# Antibody recognition of a PB1 domain-containing protein

The target was a PB1 domain-containing protein from Physalacriaceae.

Target sequence: MSTDTDTTATSTSTTDAPKPKYIIAFKGVKRVFLQWPDVADYDALFITLNQHFPEIKPEYKDSYAIQTNDLDICGGIYVDIPRELWGNMGAQISRIRIMDKRESFFVVVLLGLKFYQILMNIEY

Starting antibody Fv, each chain numbered sequentially: VH: EVHLLESGGNLVQPGGSLRLSCAASGFTFSLYIMSWVRQAPGKGLEWVSGVGRNGDDKDYADAVKGRFTITRDNSKNTLYLQMNSLRAEDTAIYYCAKELIPSDDLYWDSWGQGTLVTVSS VL: DIQMTQSPSSLSASVGDRVTITCQASQDINKFLAWYQQKPGKAPELRIYDADKLQTGVPSRFSGSGSGTDFTFTISSLQPEDIATYYCQQAILLPLTFGPGTKVDIK

Here is the predicted structure of the unmutated complex.
């Protein structure tokens, strides 16, 4: 028995604005549109990112965090998207920031030490 | 308090070169994307160039690509714009601008007062 | 490049009036839009970011709305210090682009 959902699903794909879903990915000042179907797999995401950001090597993908602020729960703050959640969360957002984890750690260390260094080394 | 001070604006002939500087204070310069935005006399705002936190990631408006180079020296808290092959349409006040927060969202919350570049024969 | 347009190019209103300025993008920019105020002889100042978020310290009479291609900036009760030119700016793609500006004067 064919259900209306299967035949109608083919038809209804045209009623929901069948444009490809895009995510804007950015690192620093550079931006690129990614088409969601092409990057729904986390490893495919990094292959595609390498094409647009040559410094992002797929073999070092664990050195990068994929972040978004595009959900209400984020409160405007960029938070990490865990690898295991990418397939689900990526479908729901339109923007991601790519962060080098070494830069993130270095920034946190520098901010935490900024005030301490002023107290200890005034000329610095 | 965030402070940005541009300098280096001058009168120059077409084809000439100029180097603008922006001295920054009151924030951790190396954490923020920086930008140059210009405004021709009596006209609107035009984004010129931006540079990422480490100085490696840069881009330019089409009108200045190949002629202008943005750089930053995080040890001196200074942003630069090297302007070569200047044209009359480059005449403008040039503003230095700081991103709102280190989110890479490219909104500019602090601006200097600008430095005037005049390109005239 | 994403072209930004603004309407009207200028307006005059009385103190206390509700003022509305619109901005249109040539393609969908989601909510990646800012509004800047530039008073005569001064550098621009950020008022609204992400289409509808008020910058810290900005009076509550200022507001923004919209998404996609159509955006609105509103001053609920115009004050004399609001005399300025207002610019929208998209932040979704490089090159960043500004609208041509809307000049607001007091009658």
């Amino acid at each position: 028995m064919s259900t209306d959902t299967d035949t109608t699903a083919t038809s209804t794909s045209t009623t929901d604005a069948p444009k490809p879903k895009y995510i804007i990915a950015f690192k620093g000042v550079k931006r690129v549109f990614l088409q969601w179907p092409d990057v729904a797999d986390y490893d495919a995401l990094f292959i595609t990112l390498n094409q647009h950001f040559p410094e992002i090597k797929p073999e070092y993908k664990d050195s990068y965090a994929i972040q978004t602020n595009d959900l209400d729960i984020c409160g405007g703050i960029y938070v990490d998207i865990p690898r295991e959640l990418w397939g689900n969360m990526g479908a729901q957002i339109s923007r991601i920031r790519i962060m080098d984890k070494r830069e993130s750690f270095f920034v946190v260390v520098l901010l935490g030490l900024k005030f301490y260094q002023i107290l200890m080394n005034i000329e610095y | 308090e965030v402070h940005l001070l541009e300098s280096g604006g001058n009168l120059v002939q077409p084809g000439g070169s100029l180097r603008l500087s922006c001295a920054a204070s009151g924030f951790t310069f190396s954490l923020y994307i920086m930008s140059w935005v210009r405004q021709a006399p009596g006209k609107g705002l035009e984004w010129v160039s931006g540079v990422g936190r480490n100085g490696d990631d840069k881009d330019y408006a089409d009108a200045v690509k190949g002629r202008f180079t943005i750089t930053r020296d995080n040890s001196k808290n200074t942003l630069y714009l090297q302007m070569n092959s200047l044209r009359a349409e480059d005449t403008a006040i040039y503003y230095c601008a700081k991103e709102l927060i280190p989110s890479d969202d490219l909104y500019w919350d602090s601006w200097g007062q600008g430095t005037l570049v005049t390109v005239s024969s | 490049d994403i072209q930004m347009t603004q309407s009207p190019s200028s307006l005059s209103a009385s103190v206390g009036d509700r003022v509305t300025i619109t901005c249109q993008a040539s393609q969908d920019i989601n909510k990646f839009l800012a509004w800047y105020q530039q008073k005569p002889g001064k550098a621009p100042e950020l008022r609204i970011y992400d289409a509808d978020k008020l910058q810290t310290g900005v009076p509550s009479r200022f507001s923004g709305s919209g998404s996609g291609t159509d955006f609105t900036f509103t001053i609920s009760s115009l004050q004399p210090e609001d005399i300025a030119t207002y610019y929208c700016q998209q932040a979704i793609l490089l090159p960043l682009t500004f609208g041509p500006g809307t000049k607001v004067d007091i009658k």

All structures and binding outcomes described here were computed predictions, and none was measured experimentally.

## Mutant 1

The starting sequence received heavy p.Asp57Ser in CDR-H2, plus p.Asp104Ser and p.Asp105Asn in CDR-H3. Heavy Asp57 and Asp104 had hydrogen-bonded to the target backbone at Val29 and Gly28, respectively, while Asp105 had formed a salt bridge with target Arg95.

Predicted affinity fell, and no reliable pose emerged. Removing three carboxylates may have cost polar anchors. The starting design remained the parent sequence, the best so far and the basis for further substitution.

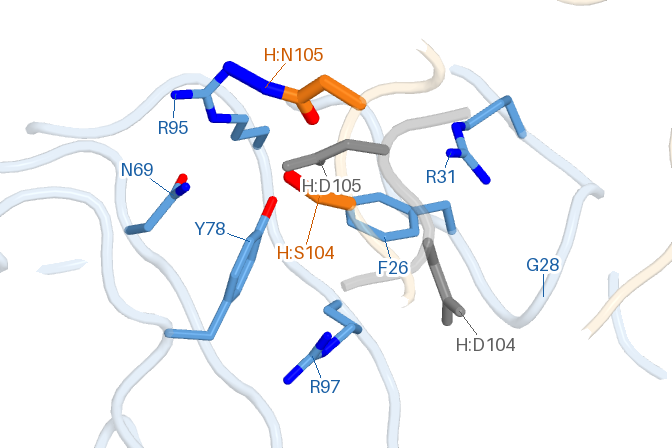
Heavy p.Asp104Ser and p.Asp105Asn near target Gly28, Tyr78 and Arg95, with old side chains gray, new ones orange and target residues blue. Only one of the repeated predictions is pictured each time, with dashes for its possible hydrogen bonds; some don't hold up in repeat predictions, and the text doesn't count them.

## Mutant 2

Heavy p.Asp104Ser was made alone. Besides bonding to target Gly28, the aspartate had rested against Phe26 and Arg97.

The substitution was predicted to weaken binding and left the pose uncertain. In this loop sequence, the shorter, neutral serine probably could not replace an acid beside target Arg97.

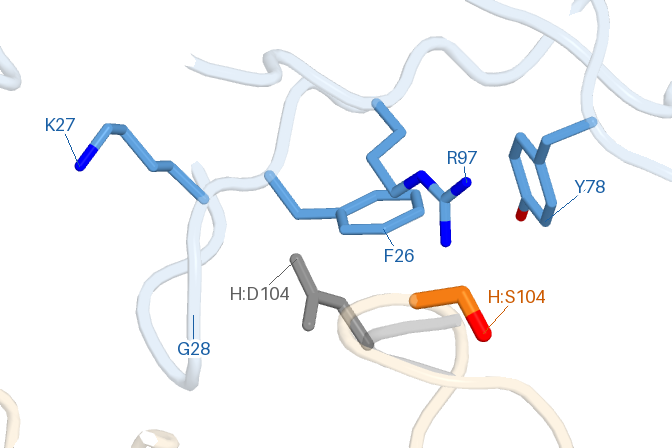
Heavy p.Asp104Ser beside target Phe26, Gly28 and Arg97.

## Mutant 3

Heavy p.Asp57Ile and p.Asp104Ser accompanied light p.Leu93Ser in CDR-L3. The aspartates had held the target's Gly28–Val29 loop, and the leucine had touched target Phe33.

Predicted affinity decreased, with no dependable pose. The substitution at heavy 104 might have sufficed, so the others could not be judged.

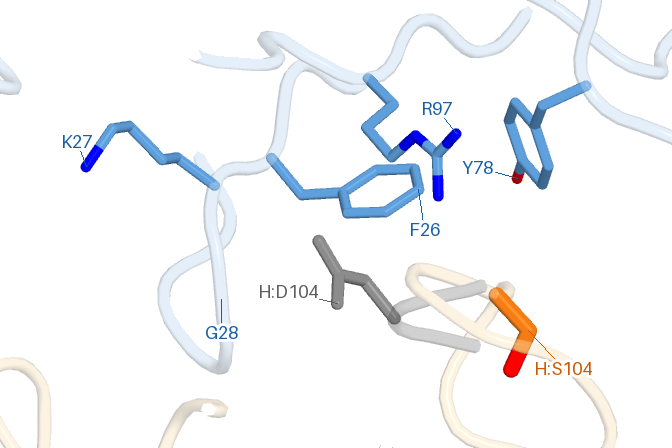
Heavy p.Asp104Ser with target Phe26, Lys27 and Gly28.

## Mutant 4

Heavy p.Leu31Thr, p.Gly50Ser and p.Pro102Ala altered CDR-H1, H2 and H3, respectively. Leu31 had contacted target Val107, Gly50 had grazed target Val29, and the Pro102 backbone had hydrogen-bonded to target Arg97.

Together they were predicted to weaken binding. The new contacts were uncertain, but hydroxyl groups may have been poor partners for the two valines.

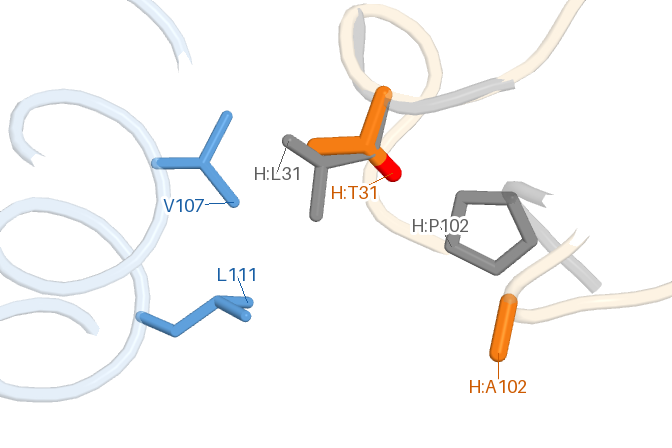
Heavy p.Pro102Ala and p.Leu31Thr overlaid on the parent pose, with target Val107 and Leu111.

## Mutant 5

Heavy p.Ser103Gly and p.Leu106Phe in CDR-H3 joined light p.Phe32Tyr in CDR-L1. The serine had touched target Tyr78, the leucine Arg31, and the phenylalanine Ile24 and Arg95.

Predicted affinity fell, and the antibody could not be placed with confidence. A looser loop or crowding by larger side chains could have contributed.

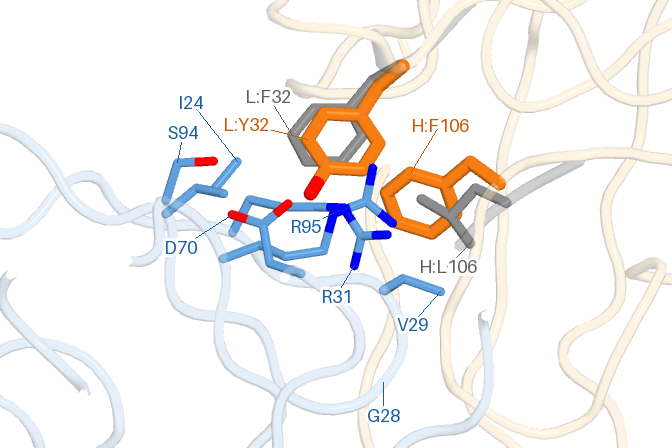
Light p.Phe32Tyr and heavy p.Leu106Phe overlaid on the parent pose, near target Ile24, Arg31 and Arg95.

## Mutant 6

This mutant combined heavy p.Arg53Lys, p.Ser103Thr and p.Leu106Phe. Arg53, in CDR-H2, had lain near the similarly charged target Arg97, while the other two had contacted target Tyr78 and Arg31.

Predicted affinity decreased, again without a trustworthy pose. Lysine kept the positive charge, and the phenylalanine shared with mutant 5 was a possible but unisolated cause.

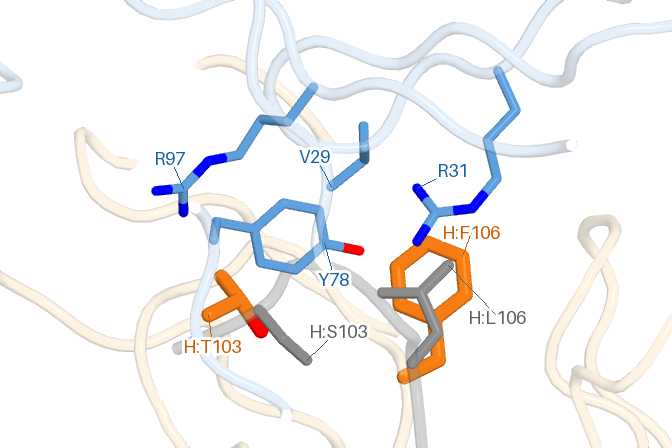
Heavy p.Ser103Thr and p.Leu106Phe near target Arg31, Tyr78 and Arg97.

## Mutant 7

Heavy p.Leu31Trp came with light p.Asn30Thr in CDR-L1 and p.Asp50Tyr in CDR-L2. The leucine had touched target Val107, the asparagine had hydrogen-bonded to Ser94, and the aspartate had paired with Arg95.

Predicted affinity was essentially unchanged, and the parent sequence was retained. In a shifted pose, heavy Trp31 met target Leu110, while both new light residues made only glancing contact. A new hydrogen bond from the light Ala91 backbone to target Arg95 may have helped offset the lost salt bridge.

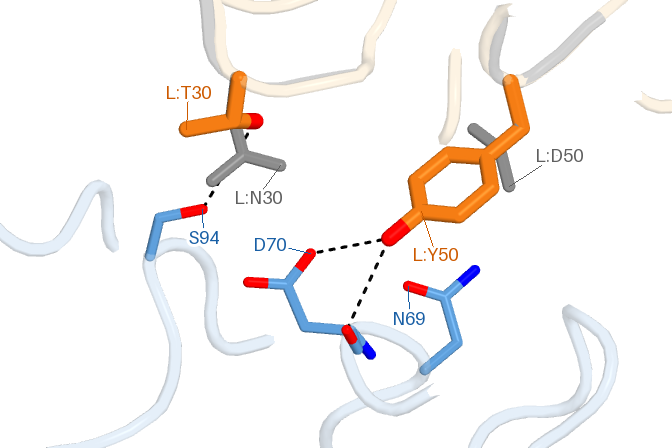
Light p.Asp50Tyr and p.Asn30Thr near target Asn69, Asp70 and Ser94, with the old binder overlaid on the new pose.

## Mutant 8

Light p.Phe32Gln replaced the aromatic ring that had lain against target Ile24 and Arg95.

Predicted affinity rose sharply, and this mutant became the parent sequence. Light Gln32 kept contact with target Arg95 and added a hydrogen bond, suggesting that a flexible, polar side chain suited this charged spot. Indirect effects may also have mattered: heavy Leu31 reached target Leu110, light Asn30 bonded to target Asp70, and heavy Arg53 no longer lay close to target Arg97.

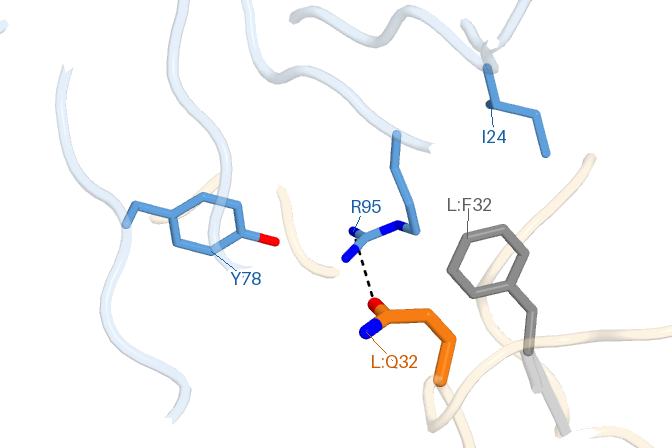
Light p.Phe32Gln among target Ile24, Tyr78 and Arg95.

## Mutant 9

Heavy p.Leu31Phe and p.Asp57Leu were combined with light p.Asn30Ser. The leucine had contacted the target helix at Val107, Leu110 and Leu111. The aspartate had bonded to the target Val29 backbone, and the asparagine to target Asp70.

Predicted affinity fell steeply. Heavy Phe31 lost target Val107, heavy Leu57 lay against target Lys27, and light Ser30 scarcely reached Asp70. Losing both hydrogen bonds probably contributed.

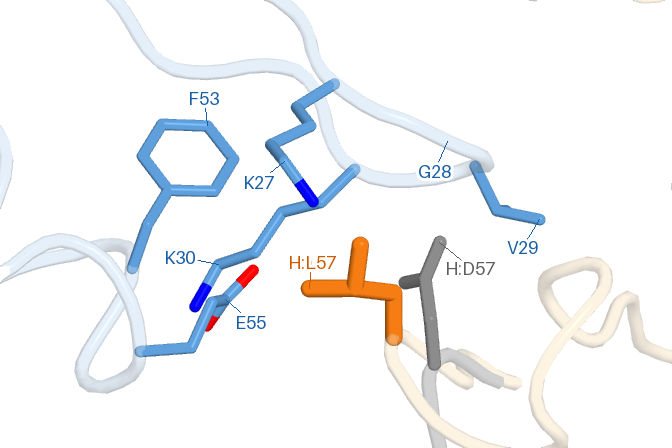
Heavy p.Asp57Leu near target Lys27, Val29 and Glu55.

## Mutant 10

Heavy p.Ser103Asp placed an acid next to Asp104. The serine had hydrogen-bonded through its backbone to target Arg97.

The substitution was predicted to weaken binding. That bond survived, and heavy Arg53 gained a salt bridge with target Glu103, but heavy Asp104 left target Phe26 and Gly28 for Tyr78. Repulsion among three consecutive aspartates may have rearranged the loop.

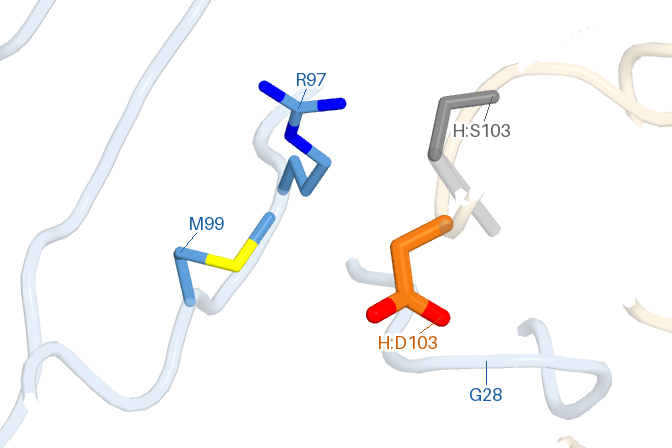
Heavy p.Ser103Asp with target Gly28, Arg97 and Met99.

## Mutant 11

Heavy p.Gly50Ile, p.Ser103Asp and p.Asp104Ser were introduced together. The glycine had hardly reached target Val29, the serine had bonded to Arg97, and the aspartate had engaged Phe26, Gly28 and Arg31.

Predicted affinity increased, and all three entered the parent sequence. Heavy Ile50 packed against target Val29, while Asp103 and Ser104 kept the backbone bonds to target Arg97 and Arg31. Heavy Asp105 gained a hydrogen bond to target Asn69. Light Asp50 regained its salt bridge with target Arg95, although light Gln32 lost its hydrogen bond there.

Two of these substitutions had each lowered predicted affinity alone. Together they moved a charge without changing the loop's total, which may have made them compatible. Alternatively, the new hydrophobic contact outweighed their cost.

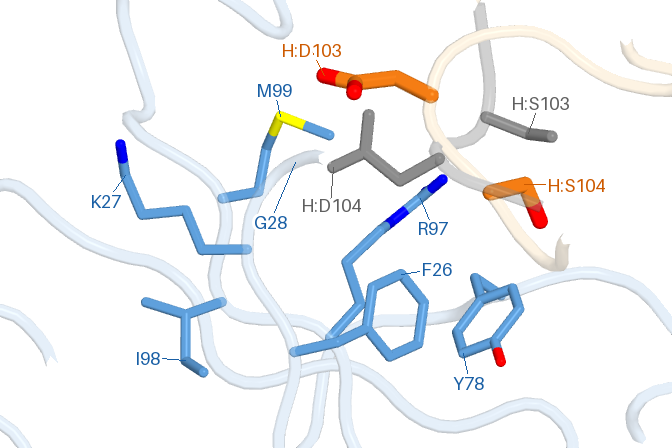
Heavy p.Asp104Ser and p.Ser103Asp near target Phe26, Gly28 and Arg97.

## Mutant 12

Light p.Leu94Tyr enlarged a CDR-L3 residue that had rested on target Val29.

It was predicted to weaken binding greatly. The tyrosine touched target Val29 and Arg31 and hydrogen-bonded to the Val29 backbone, while heavy Asp57 lost its own bond there. The bulky ring apparently displaced a more useful interaction.

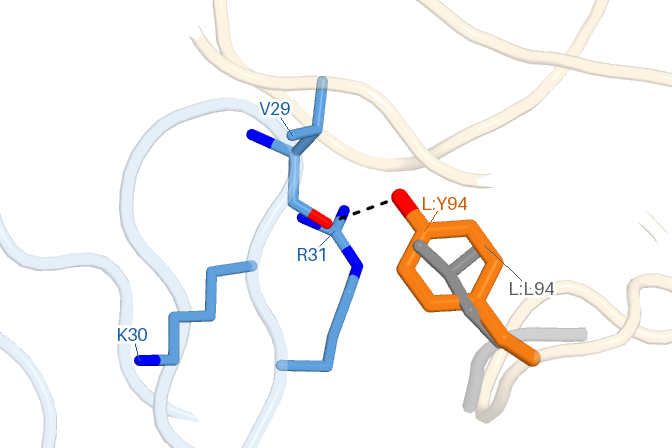
Light p.Leu94Tyr beside target Val29, Lys30 and Arg31.

## Mutant 13

Heavy p.Asp57Ile alone replaced the aspartate that had both touched target Val29 and bonded to its backbone.

Predicted affinity decreased. Isoleucine preserved the packing but could not supply the hydrogen bond, and light Leu94 lost contact with Val29. This position appeared to need a hydrogen-bond acceptor more than hydrophobic bulk.

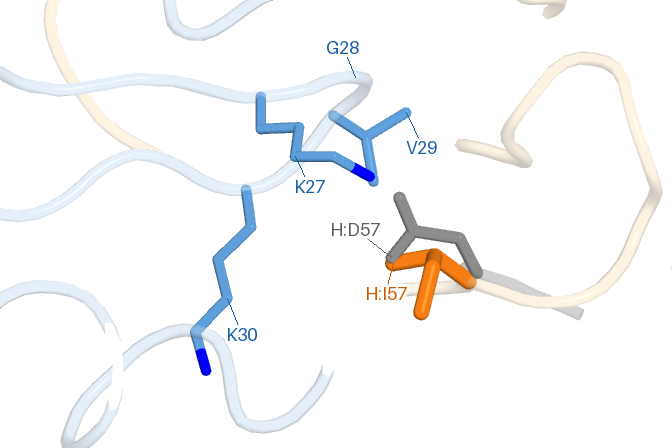
Heavy p.Asp57Ile alongside target Lys27, Gly28 and Val29.

## Mutant 14

Heavy p.Leu31Lys and p.Asp57Ile accompanied light p.Gln32Tyr. The old residues had contacted target Leu111, Val29 and Arg95, respectively.

A large fall in predicted affinity followed. Heavy Lys31 lost the helix contact, heavy Ile57 lacked the backbone bond, and light Tyr32 lay against target Ile24 and Arg95. A charge near the hydrophobic helix or the restored aromatic ring may have compounded the cost of Ile57.

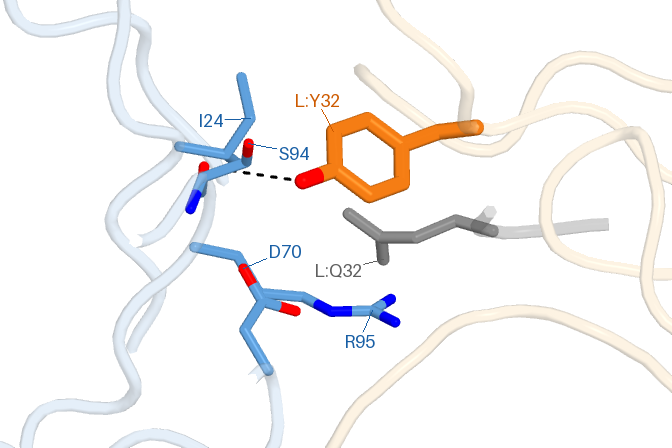
Light p.Gln32Tyr near target Ile24, Ser94 and Arg95.

## Mutant 15

Heavy p.Lys58Phe in CDR-H2 and p.Ile101Gly in CDR-H3 joined light p.Asn30Tyr. The lysine had only brushed target Val29, the isoleucine had made no persistent contact, and the asparagine had hydrogen-bonded to target Ser94.

The combination was predicted to strengthen binding and was kept. Light Tyr30 packed against Ser94 in place of the hydrogen bond, while both heavy positions stayed peripheral. These contacts did not explain the gain.

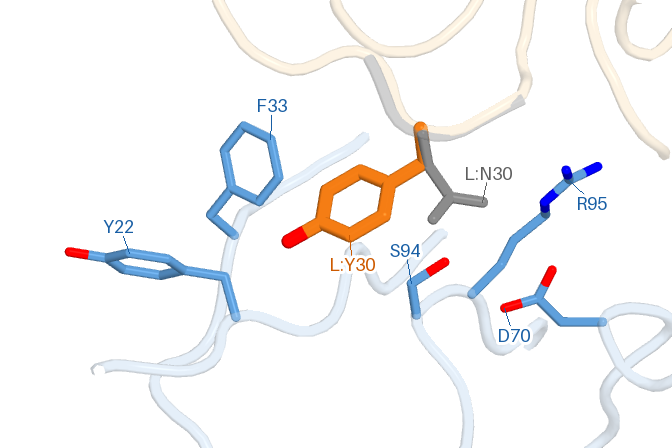
Light p.Asn30Tyr near target Tyr22, Ser94 and Arg95.

## What the predictions favored

Mutant 15 was the best design overall, with a confidently modelled interface and a predicted affinity far above the start. It carried heavy p.Gly50Ile, p.Lys58Phe, p.Ile101Gly, p.Ser103Asp and p.Asp104Ser, with light p.Asn30Tyr and p.Phe32Gln.

Final sequence: VH: EVHLLESGGNLVQPGGSLRLSCAASGFTFSLYIMSWVRQAPGKGLEWVSIVGRNGDDFDYADAVKGRFTITRDNSKNTLYLQMNSLRAEDTAIYYCAKELGPDSDLYWDSWGQGTLVTVSS VL: DIQMTQSPSSLSASVGDRVTITCQASQDIYKQLAWYQQKPGKAPELRIYDADKLQTGVPSRFSGSGSGTDFTFTISSLQPEDIATYYCQQAILLPLTFGPGTKVDIK

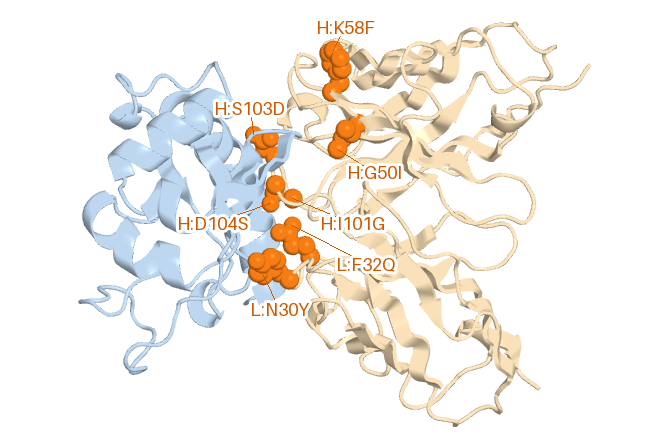
The final complex, with the target pale blue, the binder pale orange and side chains differing from the start as orange spheres.

Around target Val29, the predictions favored a backbone-binding aspartate at heavy 57, supported by aliphatic side chains at heavy 33, heavy 50 and light 94. Around target Arg95, they favored glutamine at light 32, the only substitution beneficial in isolation, alongside acids at heavy 105 and light 50. The backbone of heavy 103 and 104 held target Arg97 and Arg31, while hydrophobic light Ile92 and Leu93 covered target Ile24 and Phe33.

The predictions disfavored a hydrophobic residue at heavy 57, tyrosine at light 94 and, with less certainty for tyrosine, an aromatic ring at light 32. Across heavy 103 and 104, designs with one aspartate fared better than those with two or none.